# Antibody Fv variants against a Eubacteriales poly(A) polymerase

The target is poly(A) polymerase from Eubacteriales, possibly a single domain of it.

Target sequence: MTLTSHTDFAAFLEAVQQCRGEVLFCTREGDKLNLKSTLSKYLFAALAGNEELLRKGKIVCQFPQDEEKLTHILSASM

Starting Fv, with heavy (HC) and light (LC) chains each numbered sequentially: VH: QITLKESGPTLVKPTQTLTLTCSFSGFSLTTDGLGVGWIRQPPGKALEWLALIDADDVKTHTTSLKTRLTISKDTSKNQVVLTMTNMDPVDTATYYCARYDIDLEPLYGYFSIWGQGTTVTVSS VL: ELVLTQPPSVSAAPGQKVTISCSGSSSNIGSTPVSWYQQLPGTAPKLLIYDNSKRASGIPDRFSGSKSGTSATLGITGLQTGDEADYYCGTLDASLLDPVFGGGTELTVL

Co-folded model of the target and the binder:
């Protein structure tokens, strides 16, 4: 799933923290940011205003149940 | 007291691989919101950030040197290791390790405590 | 080119005031908090200011920091000869996802 600059990043990251598995922000360049890490949250918050970088990355969940939860959060913020 | 100390070779030949170790005490790299980074400073020049690793093993590397840098940690030994391949005379610098603190409210990071640095010369 | 620009040098007499500027862009200073570091001759950098204006432990209140738009300023009052050092600003650049430093400013106390 892909994020936009209109995403409520605070709500999204809170939902990520409640996920059972890993949640990664992955880029085509091979970067993998574990969004439960405080460093990754900081770097990810800095991305919030950069639509181009957000589009190049995808949210990848270890478990399908977590993906459904995050998709719901993203739909509500649209 | 929180301390960090860099160790490794002081002289490296061009094309060789540099390996530096940051040994620290007074904190553990298992604490959420802490990281250790590497910064270098060529003689008479500015500070340049190289790489960062945090408690959750998330790693970042400066974009311009990303293919040459590897960072890792051994939390049981309180050590962080930087490896830099294909050294060149322009890489001659003092190399520092520093603790990186990330506060949550507001969310921001900074280099709170620095090691003394180790000078590495790259020369034939 | 440096992402953050600082004047190469500043000077003033003991007891006077100086300011050191740090100019960046919307992708760094305009987006993320600024920190300041002091590097005394022959020593490692030391944290002075974090979160734009908060002093690190043990730093006297004659050191201050502020930020406006895409620029940050370190202020030093009551200058002492022991303040002779290089001063660096730092922040996160959102387009690089890198911590970045300014070019440094050499302070001379005459």
């Amino acid at each position: 799933m892909t994020l936009t600059s209109h995403t409520d990043f605070a709500a999204f990251l809170e939902a990520v923290q409640q996920c059972r598995g890993e949640v990664l922000f992955c880029t085509r360049e091979g970067d993998k940011l574990n969004l439960k890490s405080t460093l990754s949250k900081y770097l990810f918050a800095a991305l919030a205003g950069n639509e181009e970088l957000l589009r190049k990355g995808k949210i990848v969940c270890q478990f399908p149940q977590d993906e459904e939860k995050l998709t719901h959060i993203l739909s509500a913020s649209m | 007291q929180i301390t960090l100390k860099e160790s490794g070779p002081t002289l490296v030949k061009p094309t060789q691989t540099l390996t530096l170790t940051c040994s620290f005490s007074g904190f553990s790299l298992t604490t959420d919101g802490l990281g250790v980074g590497w910064i270098r400073q060529p003689p008479g020049k500015a500070l340049e950030w190289l790489a960062l690793i945090d408690a959750d093993d998330v790693k970042t590397h400066t974009t311009s040197l990303k293919t040459r840098l590897t960072i890792s940690k051994d939390t049981s030994k309180n050590q962080v290791v930087l490896t830099m391949t294909n050294m060149d005379p322009v890489d001659t610098a003092t190399y520092y390790c520093a603790r990186y603190d990330i506060d949550l409210e507001p969310l921001y990071g900074y280099f709170s405590i620095w090691g003394q640095g180790t000078t590495v010369t790259v020369s034939s | 080119e440096l992402v953050l620009t600082q004047p190469p040098s500043v000077s003033a007499a003991p007891g006077q005031k100086v300011t050191i500027s740090c100019s960046g862009s919307s992708s760094n200073i305009g987006s993320t908090p600024v920190s300041w570091y002091q590097q005394l001759p022959g020593t490692a950098p030391k944290l002075l200011i974090y979160d734009n204006s908060k002093r690190a432990s043990g730093i006297p209140d004659r050191f201050s920091g502020s930020k406006s738009g895409t620029s940050a300023t370190l202020g030093i009052t009551g200058l002492q000869t022991g303040d002779e050092a290089d001063y660096y600003c730092g922040t996160l650049d959102a387009s690089l996802l890198d911590p970045v430093f300014g070019g440094g400013t050499e302070l001379t106390v005459l």

Structures and changes in binding alike come from computer prediction, and none is measured at the bench.

## Trial 1: HC V to M at position 58

The swap replaces V58 in CDR-H2 with methionine. The starting Fv cannot be placed reliably on the target, so the valine's contacts are unknown.

The variant is a better predicted binder and becomes the running best. HC M58 lies against target L33, S37 and L39, where a strand leads through a loop into a helix. A long, flexible, nonpolar side chain probably reaches this patch more easily than valine does.

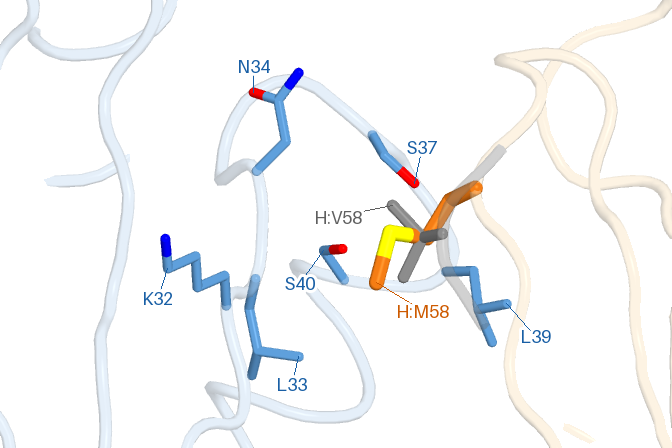
HC V to M at position 58, with the old side chain gray, the new one orange, and target residues including L33, S37 and L39 blue. Throughout, dashed lines are the polar contacts of just the one model drawn; a bond that most other predictions lack is treated as absent in the text.

## Trial 2: HC G to A at position 109

G109 in CDR-H3, which only grazes target Y42, becomes alanine.

Predicted binding is improved, and the swap is kept. HC A109 rests against Y42 on the target helix, and HC L104 also gains contact with that tyrosine. The added methyl may fill a small gap, steady the loop, or both.

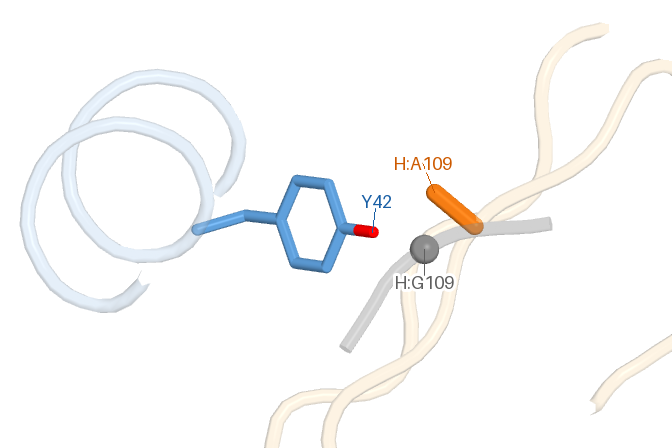
HC G to A at position 109, beside target Y42.

## Trial 3: HC Y to D at position 100

Aspartate replaces Y100, a CDR-H3 residue in light contact with target L39 and Y42.

The swap is predicted to be very harmful and is dropped. The Fv no longer has a dependable placement on the target. Trading a large ring for a short, charged group may leave a cavity and put a charge in nonpolar surroundings.

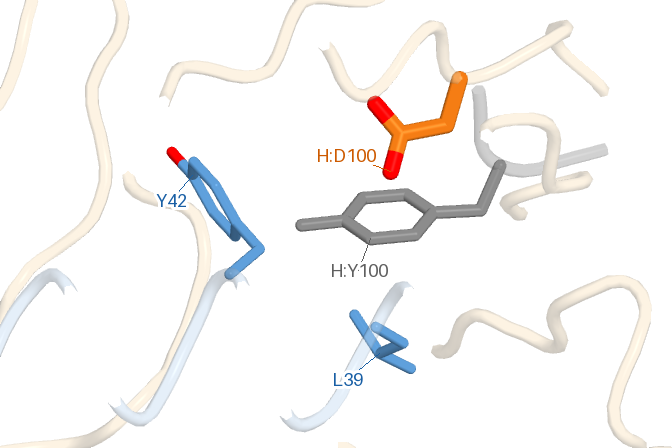
HC Y to D at position 100, with target L39 and Y42.

## Trial 4: HC Y to W at position 100

The same tyrosine, at the fringe of target L39 and Y42, changes to tryptophan.

This is a far poorer predicted binder than the running best, so tyrosine stays. The modelled complex is again too uncertain to show contacts. An aromatic ring alone appears insufficient, perhaps because the larger indole does not fit the space that tyrosine occupies.

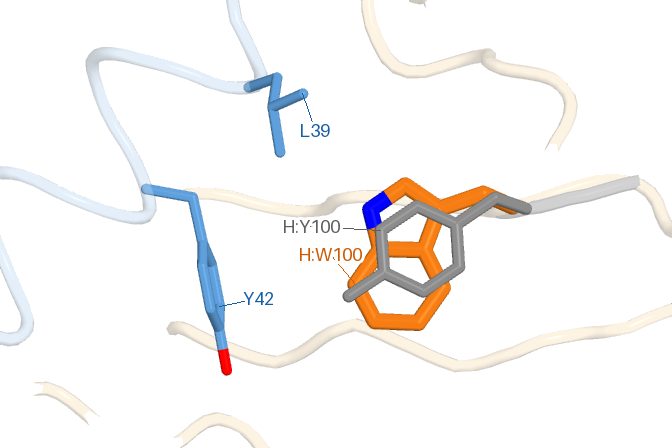
HC Y to W at position 100, with target L39 and Y42.

## Trial 5: HC T to E at position 60

T60 in CDR-H2 brushes target L39 and L43 and is swapped for glutamate.

Predicted binding is essentially unchanged, and the running best stands. HC E60 makes fuller contact with target L43 but brings its negative charge near target D31. The added packing and the repulsion may cancel.

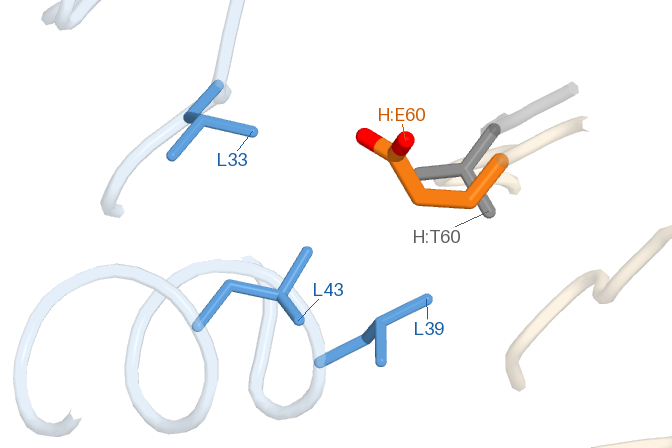
HC T to E at position 60, with target L33, L39 and L43.

## Trial 6: HC G to A at position 35

Alanine replaces G35 in CDR-H1, which has no consistent contact with the target.

The swap is predicted to stabilize the complex and is carried forward. HC A35 makes no lasting contact either, but HC Y100 now settles against target L39. Meanwhile, HC D32 loses its hydrogen bond to target T38, HC D56 loses one to that residue's backbone, and HC K66 loses its salt bridge with target D31. The benefit seems indirect, possibly from tighter packing beneath the binding loops.

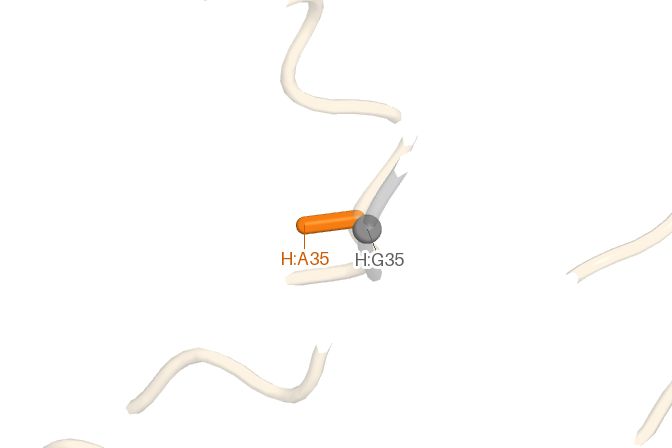
HC G to A at position 35, with no target residue near enough to be drawn.

## Trial 7: LC L to F at position 97

L97 in CDR-L3 spans target strand residues D31 and L33 and helix residues L43 and L47. Here it becomes phenylalanine.

Predicted binding is reduced, and leucine is retained. The ring keeps target D31, L33 and L47 and reaches F25 and T27, but gives up L43. Leucine's shape probably suits the space between strand and helix better, despite the ring's longer reach.

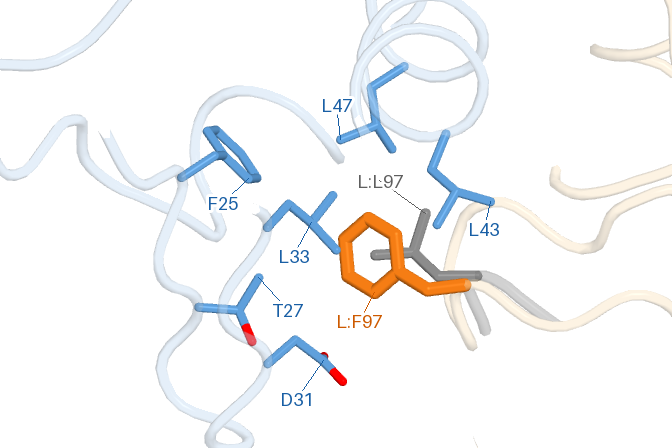
LC L to F at position 97, among target F25, T27, D31, L33, L43 and L47.

## Trial 8: HC Y to F at position 108

This swap removes the hydroxyl from Y108, a CDR-H3 residue that skims target Y42.

It is predicted to be harmless, though without clear benefit, and is not adopted. HC F108 has the same marginal contact, which suggests that the hydroxyl contributes little.

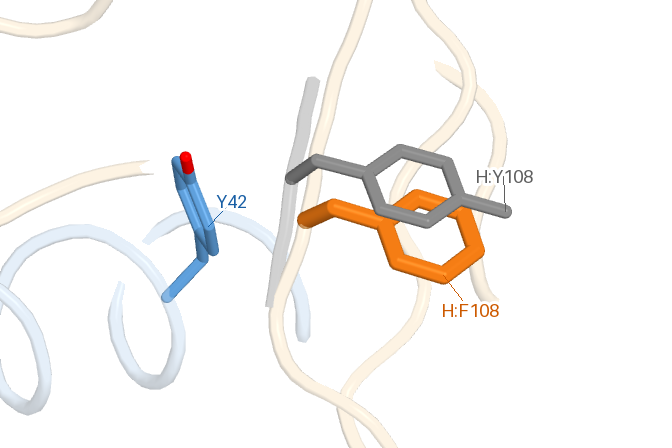
HC Y to F at position 108, near target Y42.

## Trial 9: LC L to K at position 92

L92 in CDR-L3, which sits against target Y42 and L43, becomes lysine.

Predicted binding is sharply reduced, and the running best keeps leucine. LC K92 still meets both residues, and HC K66 regains its salt bridge with target D31, but LC L97 loses its hold on target D31, L33 and L43. A charge is probably costly to bury in this hydrophobic patch and may displace the rest of the loop.

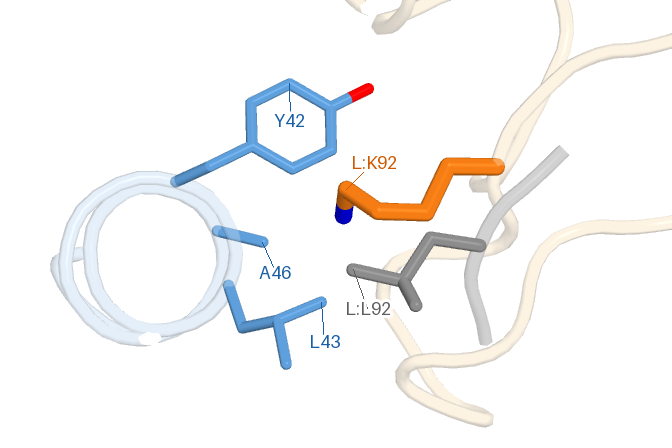
LC L to K at position 92, with target Y42, L43 and A46.

## Trial 10: LC S to Y at position 95

Tyrosine takes the place of S95, a CDR-L3 residue in contact with target L53.

The variant is about as good a predicted binder as the running best, so serine remains. LC Y95 meets the same leucine and finds no new partner. The position seems to have room for a ring but little use for one.

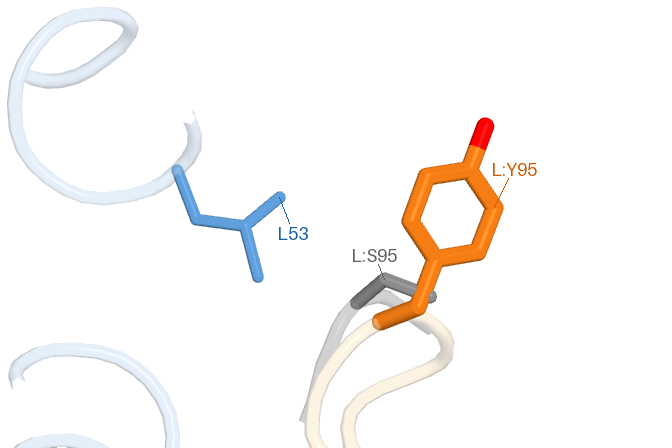
LC S to Y at position 95, beside target L53.

## Trial 11: HC L to I at position 52

L52 in CDR-H2 leans on target L39 and is exchanged for its isomer, isoleucine.

The swap is predicted to be neutral and is not kept. HC I52 preserves the contact, so either branched side chain appears adequate. The salt bridge between HC K66 and target D31 returns without evident benefit.

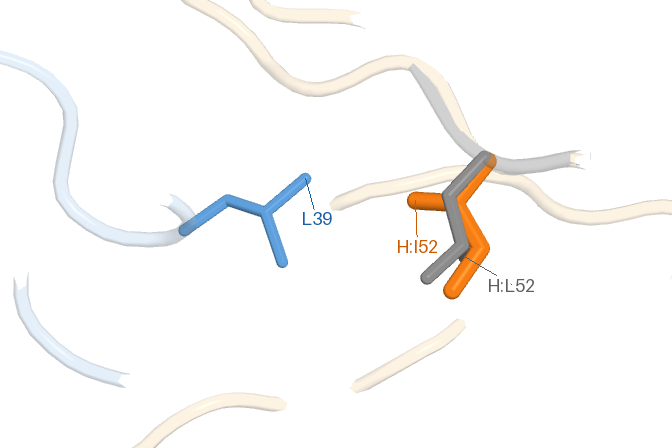
HC L to I at position 52, beside target L39.

## Trial 12: LC A to V at position 94 and L to T at position 96

Two CDR-L3 residues change together. A94, which contacts target A46, becomes valine, and L96, which has no regular target partner, becomes threonine.

The pair gives a better predicted binder, and both swaps enter the running best. LC V94 covers target A46, L47 and L53, while LC T96 just reaches target D31. Broader hydrophobic contact may help, as may a more polar residue near the aspartate, but neither swap is tested alone.

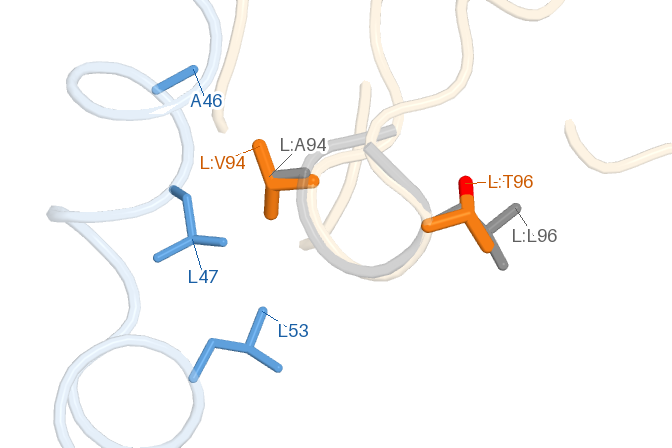
LC A to V at position 94 and L to T at position 96, with target A46, L47 and L53.

## Trial 13: LC V to I at position 94

The new V94, set against target A46, L47 and L53, is lengthened to isoleucine.

Predicted binding stays about level, and valine is retained. LC I94 additionally reaches target N50, and HC M58 picks up target L39, while LC L97 loses target L43. The extra carbon seems to redistribute contacts without improving the overall fit.

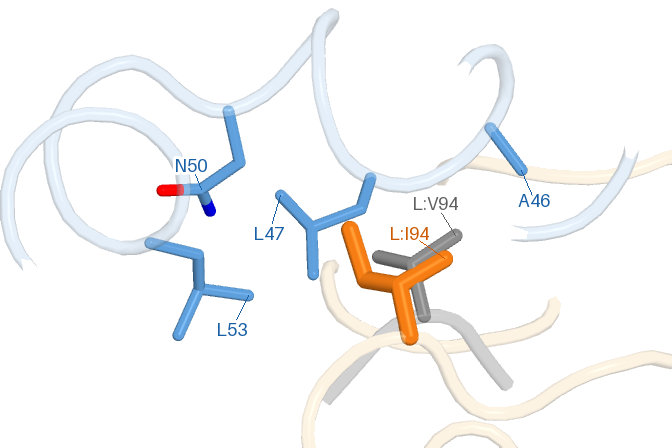
LC V to I at position 94, with target A46, L47, N50 and L53.

## Trial 14: HC Y to M at position 100

Methionine replaces Y100, which in the running best rests on target L39.

The swap is predicted to destabilize the complex severely and is discarded. HC M100 has no persistent target contact, and LC L97 loses target L43, although HC K66 again pairs with target D31. Together with the aspartate and tryptophan results, this suggests that tyrosine's particular size and shape support the binding surface.

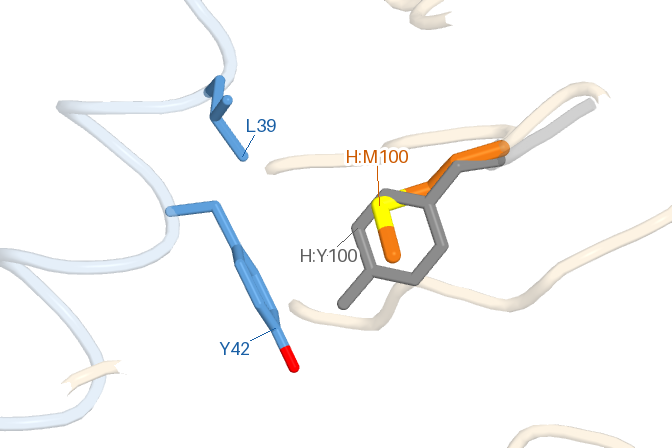
HC Y to M at position 100, with target L39 and Y42.

## Trial 15: HC T to S at position 60 and L to W at position 107

T60, in glancing contact with target L39 and L43, becomes serine. At the same time, CDR-H3 L107, which lies across target Y42, A45 and A46, becomes tryptophan.

The result is a much poorer predicted binder, and neither swap is kept. HC S60 grazes only target L39. HC W107 retains leucine's partners and hydrogen-bonds to the backbone of target Y42, and the backbone of HC A109 also bonds to that tyrosine. HC M58 gains target L39, but LC V94 loses target L47 and LC L97 loses target L43. The bulky indole might shift the helix away from the LC, though the two swaps cannot be judged separately.

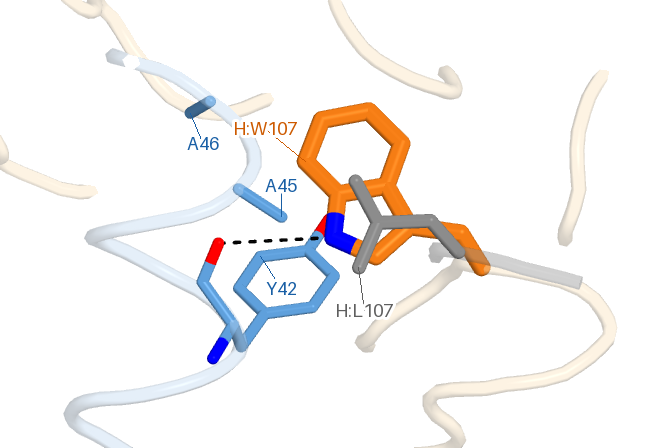
HC L to W at position 107, with target Y42, A45 and A46.

## Trial 16: HC A to G at position 109

A109, seated against target Y42, reverts to the starting glycine.

The reversal is predicted to be harmful, so alanine stays. HC G109 has only a faint contact with target Y42. HC Y100 moves from target L39 to Y42, and HC M58 gains L39. This agrees with trial 2 and suggests that the methyl helps seat CDR-H3 around the target tyrosine.

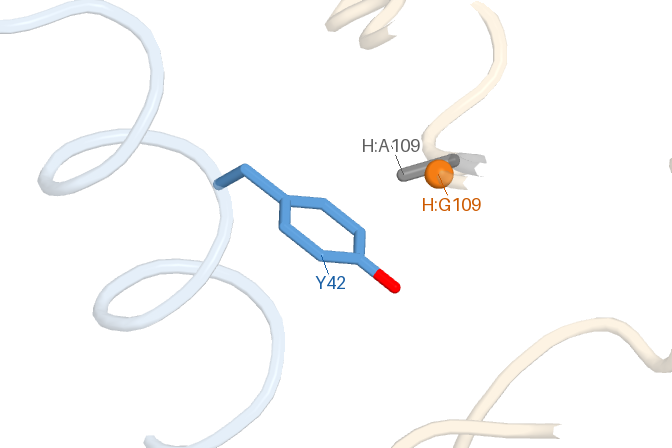
HC A to G at position 109, beside target Y42.

## Trial 17: HC M to Y at position 58

M58, now in contact with target L33 and S37, is swapped for tyrosine.

Predicted binding is reduced, and the running best keeps methionine. HC Y58 contacts target L33, S37, L39 and S40 and hydrogen-bonds to the backbone of target K32. These added contacts do not explain the decline, though a rigid ring may adapt to the site less well than methionine.

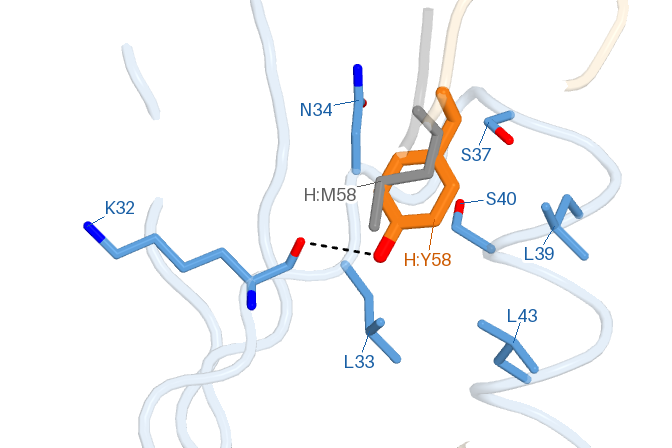
HC M to Y at position 58, with target residues including K32, L33, S37, L39 and S40.

## The final design and what the target favors

The best design overall is the one from trial 12, a far better predicted binder than the start, with a confidently modelled interface. Its HC carries G to A at position 35, V to M at position 58 and G to A at position 109. Its LC carries A to V at position 94 and L to T at position 96.

Final sequence: VH: QITLKESGPTLVKPTQTLTLTCSFSGFSLTTDGLAVGWIRQPPGKALEWLALIDADDMKTHTTSLKTRLTISKDTSKNQVVLTMTNMDPVDTATYYCARYDIDLEPLYAYFSIWGQGTTVTVSS VL: ELVLTQPPSVSAAPGQKVTISCSGSSSNIGSTPVSWYQQLPGTAPKLLIYDNSKRASGIPDRFSGSKSGTSATLGITGLQTGDEADYYCGTLDVSTLDPVFGGGTELTVL

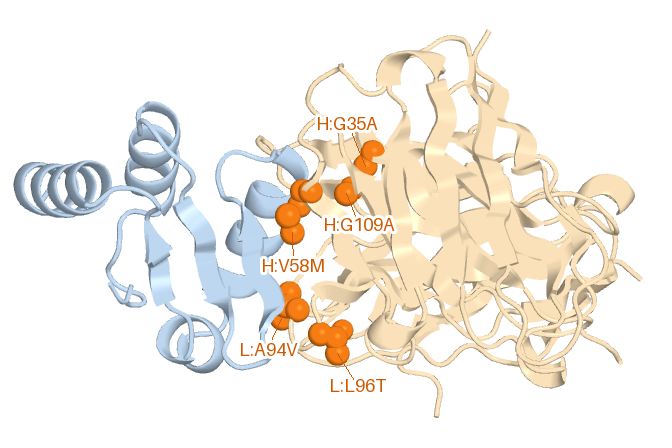
The final complex, with the target pale blue, the Fv pale orange and the side chains that differ from the start as orange spheres.

The predictions favor a close, mostly hydrophobic fit around the target helix bearing L39 and Y42. HC L52, Y100 and I102 gather around target L39, while HC I102, L104, L107 and A109 and LC L92 surround target Y42. LC V94 and L97 extend the cover over target L43, A46, L47 and L53, and both LC L97 and HC M58 reach L33 on the target strand. At the polar edge, HC D54 hydrogen-bonds to target S37 and the L39 backbone, with HC D56 also against S37.

Among the residues tried, the predictions prefer tyrosine at HC 100, flexible methionine at HC 58, alanine over glycine at HC 35 and 109, and leucine at LC 92 and 97. They also favor valine or isoleucine at LC 94 alongside threonine at LC 96. HC 52, HC 108 and LC 95 tolerate the swaps tested, as HC 60 does glutamate.

They disfavor replacing HC Y100, placing lysine at LC 92, introducing aromatic rings at HC 58 or LC 97, and combining HC S60 with W107. Extra hydrogen bonds or a salt bridge to target D31 do not by themselves signal better predicted binding, which appears to depend more on side chains that match the shape of the nonpolar surface.